# Reading an antibody interface on a Bacillus DUF1659 protein

The target is a DUF1659 domain-containing protein from Bacillus, possibly one domain of a longer chain. Its site combines strands, adjoining loops and one face of a helix, and the binder is an antibody Fv.

Target sequence: MATAIMSSSRLMINYEIGMDGEGNPLYKLKSYPNVKEAATADQLYQVAQALASLTNYSLSSVKRNDVSDLI

Starting antibody: VH: DVQLVESGGGLVQPGGSRKLSCAASGFTFNVYKMHWVRQAPEMGLEWVAYILGGGDQKYYGDTVKGRFTISRDNPKNTLFLQMTSLRSEDTAMYYCARTPITFETPSGGMDYWGQGTSVTVSS VL: NIMLTQSPSSLAVSAGERVTMSCKSTQSLFRKSIGRNQLAWYQQKPGQSPKLLIYWASTRDSGVPDRFTGSGSGTDFTLTINSVQPEDLAVYYCHQTLKLHTFGGGTKLEIK

This is the structural model for those sequences.
């Protein structure tokens, strides 16, 4: 029976940062590695909002990207 | 609960000025893109403006550009629309609305709207 | 600016009937960078603020009944109400968010 062991976890935050000269919204994706396996979705969402609050951007989306090894 | 409450409407003469407010509660206001949308009597919806969370990035519809200014006071959870050089065509119900934060990619939709405040431009 | 044309401007149906309404844009609303059509649908009941029904052309917002279905891509979009209920009396608007926002002119739905 295979077991999944988390090998990496990242918090991915997508910001809306402005608009280009043709009227297209512009976005910036920031990735924060070394997320603990025990970190909850609520904790990560609070961190994302706190980080966004320090910027002039808007928060567009928040994700957690996890990779697991199967052994 | 998310709430948006507009105020500051009323009767104004052509060429006059009016500043609308939208009080926000129930969410982290300063990270949300916010909009003004208006609706003339018996007419459809018209997008007026939006402003990004920090308040520095502002964008306007063609019919109001140069006359209206969107702004926000993040510590007070308040969105504003400063209107100047008002015309009879600006008579409308003015709504504030927010763009949601999604789980994947930008939705672009407006998930919460206020009840609106009415502006009448009449001599 | 991207123009949205909704049709019909109004229609009346009996409860239980299936309704379709159209929204056509002057240019494609597909944003390649996110793989989504930047088109939303709203319901506005008499005396009320608009309510989001559909975003990304076909994704229902939370709490929206299954009878509401969005479809289409590119320049041609459809909102379908599979079995109309009396409470669906409203004006329905499409809204593009690809560029500076614009709304369609609306489709008024009446229930006989």
């Amino acid at each position: 029976m295979a077991t999944a062991i988390m090998s990496s976890s990242r918090l991915m935050i997508n910001y809306e940062i402005g608009m280009d000269g043709e009227g297209n919204p512009l976005y910036k994706l920031k990735s924060y590695p070394n997320v603990k396996e025990a970190a909850t979705a609520d904790q990560l969402y609070q961190v994302a909002q706190a980080l966004a609050s320090l910027t002039n951007y808007s928060l567009s989306s928040v994700k957690r990207n996890d990779v697991s090894d199967l052994i | 609960d998310v709430q948006l409450v507009e105020s500051g409407g009323g009767l104004v003469q052509p060429g006059g000025s009016r500043k609308l407010s939208c009080a926000a509660s129930g969410f982290t206001f300063n990270v949300y893109k916010m909009h003004w949308v208006r609706q003339a009597p018996e007419m459809g919806l018209e997008w007026v403006a939006y402003i990004l969370g920090g308040g520095d990035q502002k964008y306007y519809g063609d019919t109001v550009k140069g006359r209206f200014t969107i702004s926000r006071d993040n510590p007070k959870n308040t969105l504003f629309l400063q209107m100047t050089s008002l015309r009879s065509e600006d008579t409308a119900m003015y709504y504030c609305a927010r763009t949601p934060i999604t789980f994947e990619t930008p939705s672009g939709g407006m998930d919460y709207w206020g009840q609106g405040t009415s502006v009448t431009v009449s001599s | 600016n991207i123009m949205l044309t909704q049709s019909p401007s109004s229609l009346a149906v009996s409860a239980g009937e299936r309704v379709t309404m159209s929204c056509k844009s002057t240019q494609s609303l597909f944003r390649k960078s996110i793989g989504r059509n930047q088109l939303a649908w709203y319901q506005q009941k008499p005396g009320q603020s608009p309510k989001l029904l559909i975003y990304w052309a076909s994704t229902r917002d939370s709490g929206v009944p299954d009878r509401f279905t969005g479809s289409g891509s590119g320049t041609d979009f459809t909102l379908t109400i599979n079995s109309v209920q009396p409470e669906d009396l409203a004006v329905y608007y499409c809204h593009q968010t690809l560029k500076l926002h614009t709304f369609g002119g609306g489709t008024k739905l009446e229930i006989k």

Numbering runs sequentially along each chain, without an antibody numbering scheme. All structures and outcomes here are computed predictions, untested by experiment.

At the start, CDR-H1 meets target Q49, A52 and S53 in the helix and L59 in a strand. CDR-H2 reaches target E16 to M19, N56 and S58, while CDR-H3 runs along target L59 to S61. The light chain covers target M19 and E22 to P25. Each design is compared with its parent, the best design so far.

## 1. Heavy-chain G53T and T102L

What happens when G53T in CDR-H2 is combined with T102L in CDR-H3?

The modelled interaction gets much weaker, and no reliable pose emerges. In the parent, both positions hydrogen-bond through their backbones, heavy-chain G53 to target S58 and T102 to target S60. A branched threonine may not fit where glycine sits, but either replacement could be responsible.

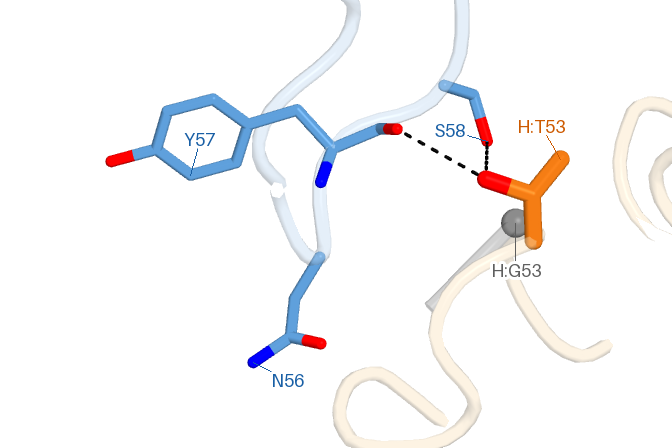
Heavy-chain G53T beside target N56, Y57 and S58, with the old side chain gray, the new one orange and target residues blue. Throughout, dashed lines are the polar contacts of just the one model drawn; the description keeps to bonds found in a majority of the models.

## 2. Heavy-chain P106Q

How does the CDR-H3 replacement P106Q fare?

It ranks about level with the parent. Proline rests against target Y27, whereas glutamine finds no lasting partner, and heavy-chain I101 loses contact with target S61. These contacts appear dispensable here.

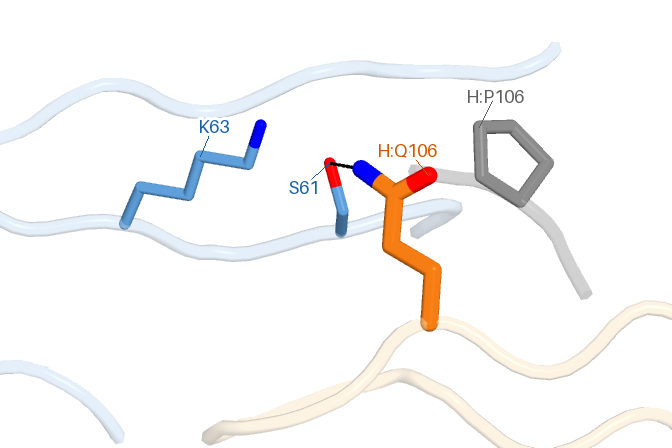
Heavy-chain P106Q with target S61 and K63, the old binder laid onto the new pose.

## 3. Heavy-chain F103M and light-chain K99R

What do F103M in CDR-H3 and K99R in CDR-L3 do together?

Predicted binding is essentially unchanged. Heavy-chain methionine only grazes target V62, much as phenylalanine grazes V62 and K63. Light-chain arginine stays against target G23 but drops lysine's hydrogen bonds to target N24 and the E22 backbone. Exposed bonds compete with water, which may make them cheap to lose.

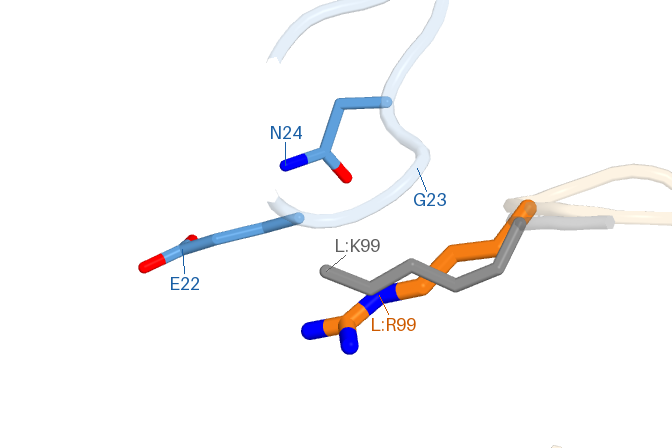
Light-chain K99R near target E22, G23 and N24.

## 4. Heavy-chain L52F

What follows from L52F, which puts an aromatic ring in CDR-H2?

A large predicted loss follows, with no dependable placement of the antibody. Leucine lies against target E16 and I17. Phenylalanine is also hydrophobic, but its broad, rigid ring may fit this strand surface poorly.

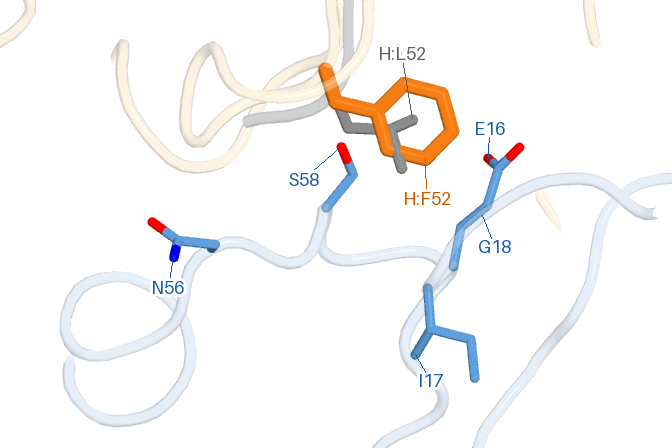
Heavy-chain L52F among target E16, I17, G18, N56 and S58.

## 5. Heavy-chain P106L and light-chain R31I

How does P106L in CDR-H3 perform alongside R31I in CDR-L1?

The ranking hardly moves. Heavy-chain leucine keeps proline's contact with target Y27, while light-chain isoleucine gives up arginine's contact with target P25.

Heavy-chain I101 gains contact with target Y45, T105 with target Y27, and the F103 backbone bonds to target K63. Heavy-chain E104 loses its bond to target S61, and light-chain K99 its bond to target E22. These shifts may offset one another.

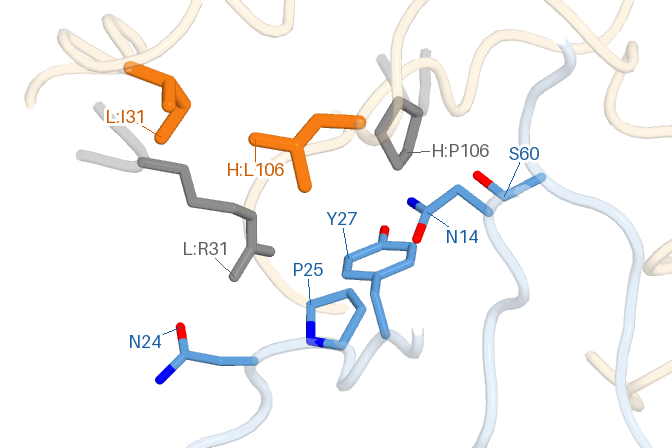
Heavy-chain P106L and light-chain R31I with target N14, N24, P25, Y27 and S60.

## 6. Heavy-chain Y59F and T102D

What is the effect of Y59F in CDR-H2 together with T102D in CDR-H3?

There is no clear predicted gain or loss. Lacking tyrosine's hydroxyl, phenylalanine cannot bond to the backbone of target M19, though it still lies against that residue. Aspartate keeps the backbone pairing with target S60 and extends it to V62. Heavy-chain I101 reaches target Y45, while light-chain K99 loses its bond to target N24. Backbone pairing plausibly tolerates this change of side chain.

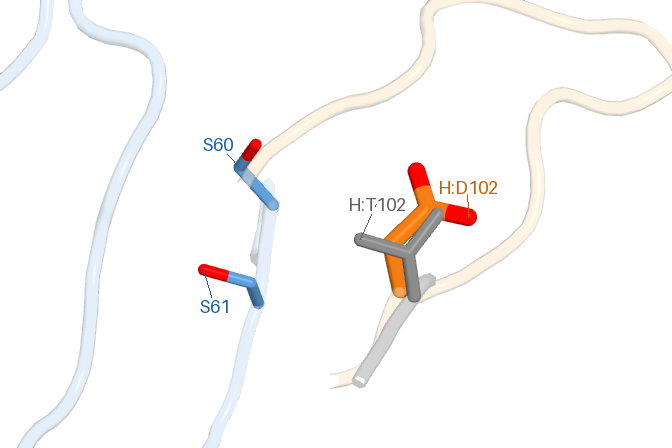
Heavy-chain T102D beside target S60 and S61.

## 7. Heavy-chain T102S and F103I

Does changing neighbouring CDR-H3 residues through T102S and F103I alter the ranking?

It stays about the same. Serine preserves threonine's backbone pairing with target S60, and isoleucine, like phenylalanine, merely brushes target V62 and K63. Neither threonine's methyl group nor the aromatic ring seems essential.

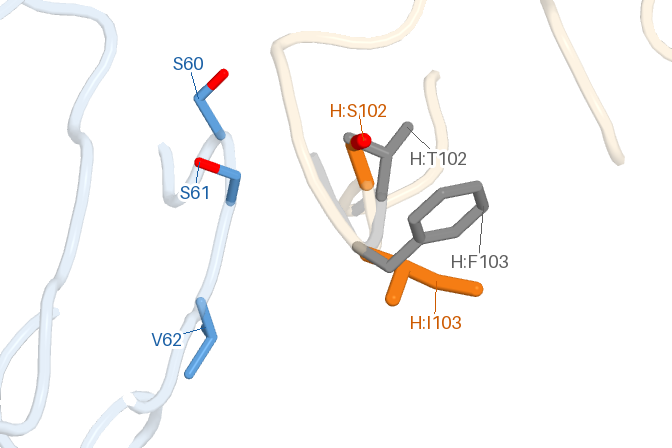
Heavy-chain T102S and F103I along target S60, S61 and V62.

## 8. Light-chain K99L

What happens when K99L removes a positive charge from CDR-L3?

The modelled interaction holds steady. Leucine sits against target G23 and N24 without lysine's hydrogen bonds, and heavy-chain Q57 loses contact with target G18. Together with design 3, this suggests that those bonds and the charge contribute little.

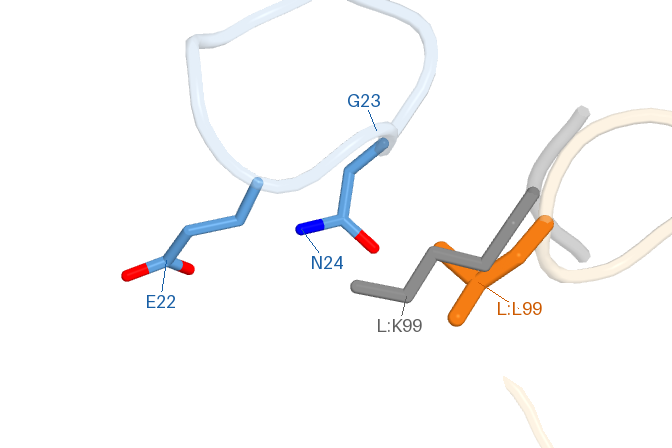
Light-chain K99L beside target E22, G23 and N24.

## 9. Heavy-chain L52E

How does L52E, an acidic replacement in CDR-H2, compare?

It is predicted to weaken binding sharply, leaving the pose uncertain. Glutamate would put a negative charge where leucine touches target I17 and the acidic E16. Repulsion and the cost of shedding water are plausible causes. Since phenylalanine also loses, both shape and chemistry seem to matter.

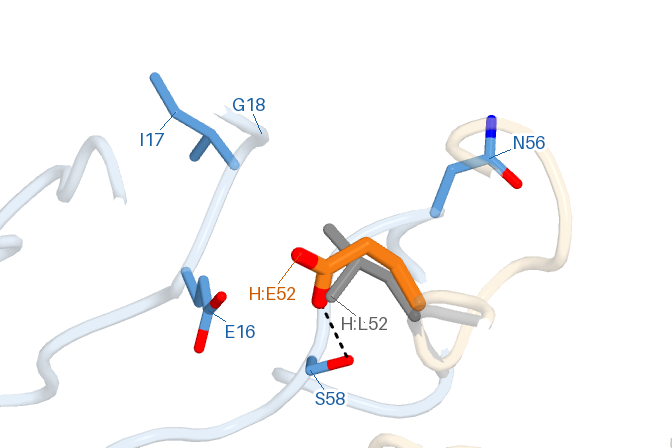
Heavy-chain L52E with target E16, I17, G18, N56 and S58.

## 10. Heavy-chain F103M and E104G

What comes of pairing F103M with E104G in CDR-H3?

The modelled interaction gets stronger, and this design becomes the parent. Methionine remains marginal at target V62. Glycine keeps glutamate's backbone bond to target S61 and adds backbone pairing with V62. Heavy-chain Y50 now bonds to target E16, P106 meets target S60, and I101 trades target S61 for Y45.

Glycine's flexibility may let the loop settle along the strand. F103M brings no gain in design 3, which points toward E104G, but neither replacement is tested alone.

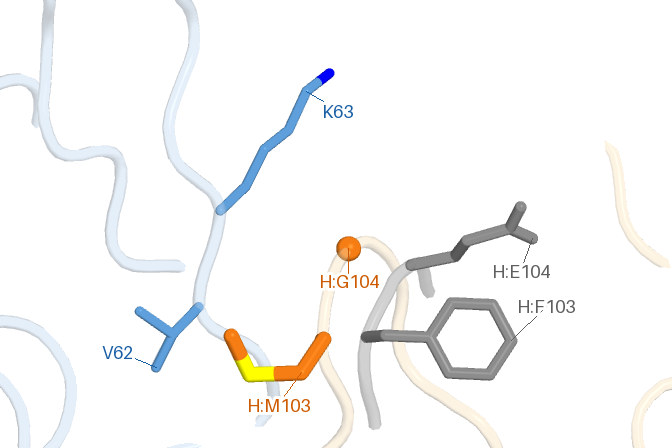
Heavy-chain E104G and F103M near target V62 and K63.

## 11. Heavy-chain Y32W and G54M

What do the larger side chains of Y32W in CDR-H1 and G54M in CDR-H2 do?

The design ranks far lower. Tyrosine's hydrogen bond to target Y45 gives way to tryptophan's glancing contacts with target Y45, Q49 and S58. Methionine touches target N56 but loses glycine's backbone pairing with it. Heavy-chain M103 moves closer to target V62. Either lost bond could matter, and the two effects cannot be separated.

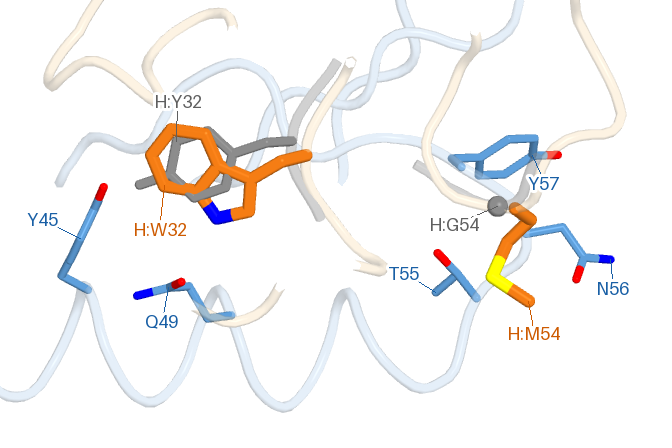
Heavy-chain G54M and Y32W with target Y45, Q49, T55, N56 and Y57.

## 12. Heavy-chain P100A

What is the result of P100A near the beginning of CDR-H3?

The result is a predicted gain, and the replacement is carried forward. Proline and alanine both just skim target S60, so the contacts offer no explanation. Removing proline's ring may let the loop adopt a more suitable shape.

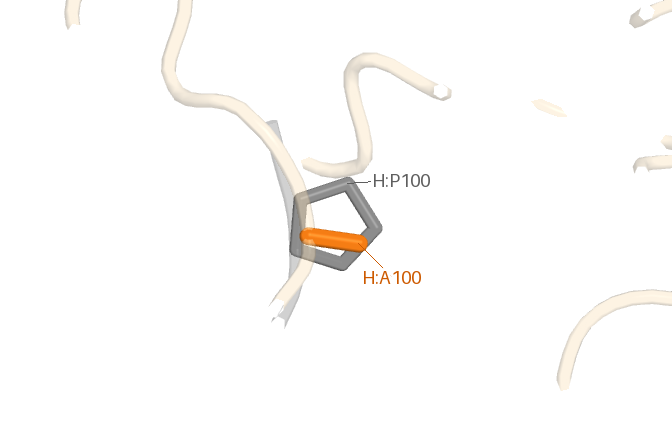
Heavy-chain P100A, with no target residue close enough to be drawn.

## 13. Heavy-chain Y32H

How does the smaller ring of Y32H fare in CDR-H1?

It ranks much like the parent, which is retained. Histidine loses tyrosine's hydrogen bond to target Y45 and only brushes target S58. That bond therefore seems unnecessary here, and its loss alone is unlikely to explain design 11.

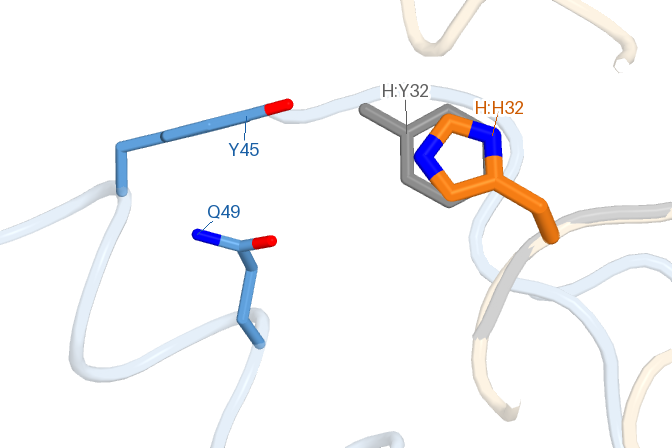
Heavy-chain Y32H near target Y45 and Q49.

## 14. Heavy-chain G53L and G104M

What happens when G53L in CDR-H2 and G104M in CDR-H3 replace glycines?

Predicted binding weakens greatly, and the complex has no trustworthy pose. In the parent, heavy-chain G53 bonds through its backbone to target S58, and G104 to target S61 and V62. Added bulk could obstruct either approach. Designs 1 and 14 both cast suspicion on enlarging position 53, though neither isolates it.

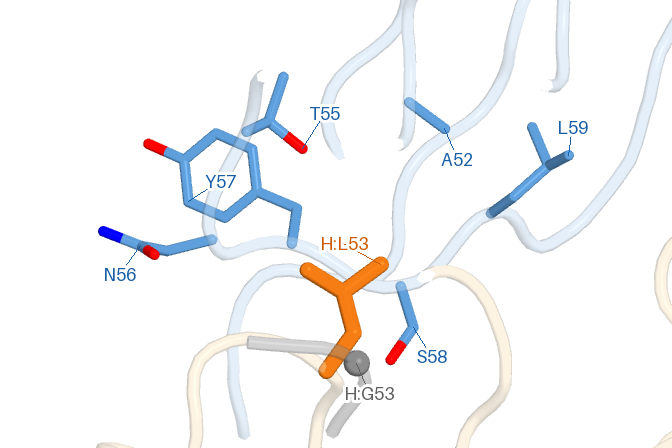
Heavy-chain G53L with target A52 and T55 to L59.

## 15. Heavy-chain Y32D

What does the short, acidic side chain of Y32D do in CDR-H1?

It brings a large predicted loss. Like histidine, aspartate forfeits the bond to target Y45 and grazes target S58. Heavy-chain P106 also leaves target S60. Because histidine is tolerated in this parent, the missing ring or added charge is a likelier cause than the lost bond.

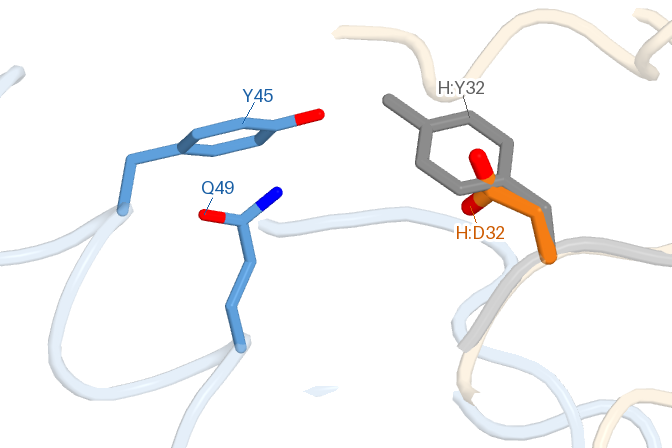
Heavy-chain Y32D near target Y45 and Q49.

## 16. Heavy-chain S107G and light-chain L98K

How do S107G in CDR-H3 and L98K in CDR-L3 perform together?

They are predicted to strengthen binding, and both pass into the new parent. Heavy-chain glycine skims target S60, where serine has no stable contact. Light-chain lysine, like leucine, only brushes target G23, N24 and P25.

The clearer changes lie elsewhere: heavy-chain T102 adds a bond to the backbone of target S60, P106 reaches target N14, and light-chain R31 bonds to target N24. The benefit may come from repositioned loops, with neither replacement individually credited.

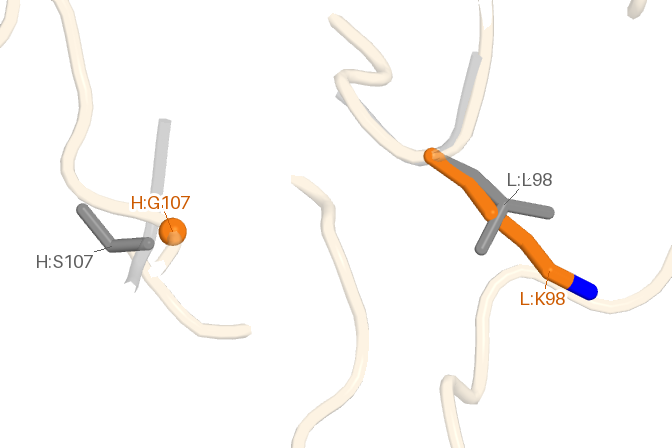
Light-chain L98K and heavy-chain S107G, with no target residue near enough to be drawn.

## 17. Heavy-chain V31S and L52V

What follows when V31S in CDR-H1 and L52V in CDR-H2 shrink side chains?

The modelled interaction gets far weaker. Serine keeps the backbone pairing with target L59 but loses valine's packing against target A52, S53 and L59. At heavy-chain position 52, valine leaves target E16 and I17 and only grazes N56 and S58. Heavy-chain Q57 also loses target G18, and light-chain R31 loses target N24. Poorer nonpolar filling at either replaced position could explain the drop.

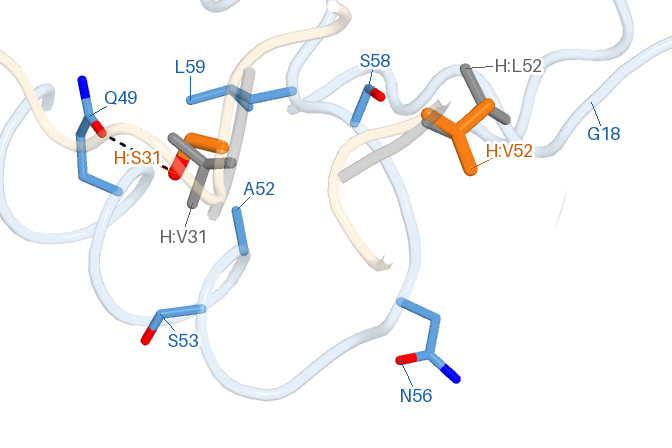
Heavy-chain V31S and L52V with target G18, Q49, A52, S53, N56, S58 and L59.

## 18. Heavy-chain Y32H

How does Y32H compare in the parent from design 16?

It ranks lower, so the parent stays. Tyrosine and histidine both make only faint contact with target S58 here, and light-chain R31 loses its packing against target N24. The local contacts do not explain the loss. Comparison with design 13 suggests that a replacement's effect depends on the surrounding sequence.

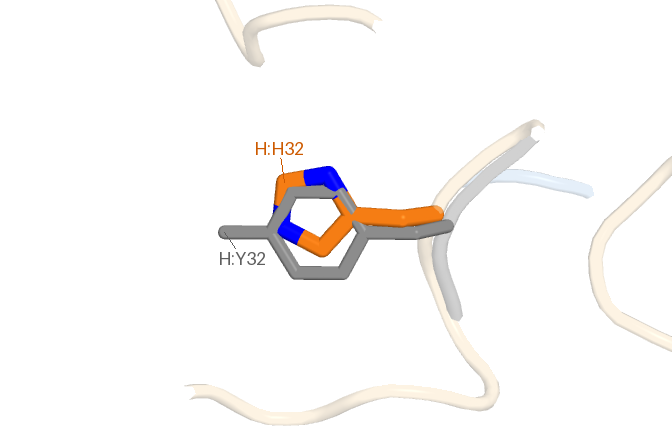
Heavy-chain Y32H, with no target residue within drawing range.

## What the target favors

Design 16 is the best overall, carrying heavy-chain P100A, F103M, E104G and S107G with light-chain L98K. It ranks far above the start, and its predicted interface is moderately confident.

Final antibody: VH: DVQLVESGGGLVQPGGSRKLSCAASGFTFNVYKMHWVRQAPEMGLEWVAYILGGGDQKYYGDTVKGRFTISRDNPKNTLFLQMTSLRSEDTAMYYCARTAITMGTPGGGMDYWGQGTSVTVSS VL: NIMLTQSPSSLAVSAGERVTMSCKSTQSLFRKSIGRNQLAWYQQKPGQSPKLLIYWASTRDSGVPDRFTGSGSGTDFTLTINSVQPEDLAVYYCHQTKKLHTFGGGTKLEIK

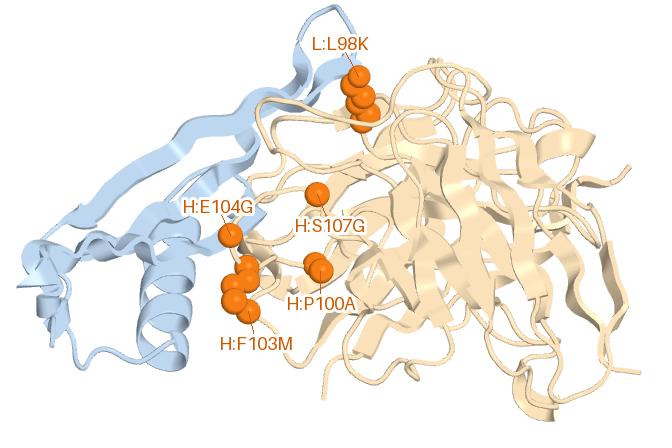
The final complex, with the target pale blue, the binder pale orange and side chains that differ from the start as orange spheres.

The predictions favor close backbone contact along target N56 to V62. Heavy-chain G53, G54, V31, T102 and G104 supply it, with small or flexible CDR-H3 residues nearby: alanine at 100 and, as parts of paired replacements, glycine at 104 and 107.

They also favor well-fitted nonpolar side chains: heavy-chain V31 against the target helix and L59, and heavy-chain L52 against target E16 and I17. Heavy-chain K33 forms a salt bridge with target E16, while heavy-chain Y50, Y59 and light-chain L100 surround target M19. Of this latter group, only Y59 is varied. Heavy-chain positions 103 and 106 and light-chain position 99 appear more permissive.

The predictions argue for keeping tyrosine at heavy-chain position 32 and especially avoiding aspartate there. They disfavor aromatic or acidic residues at heavy-chain position 52. On the less direct evidence of paired replacements, they also disfavor shrinking heavy-chain V31 or L52 and adding bulk at heavy-chain G53, G54 or G104.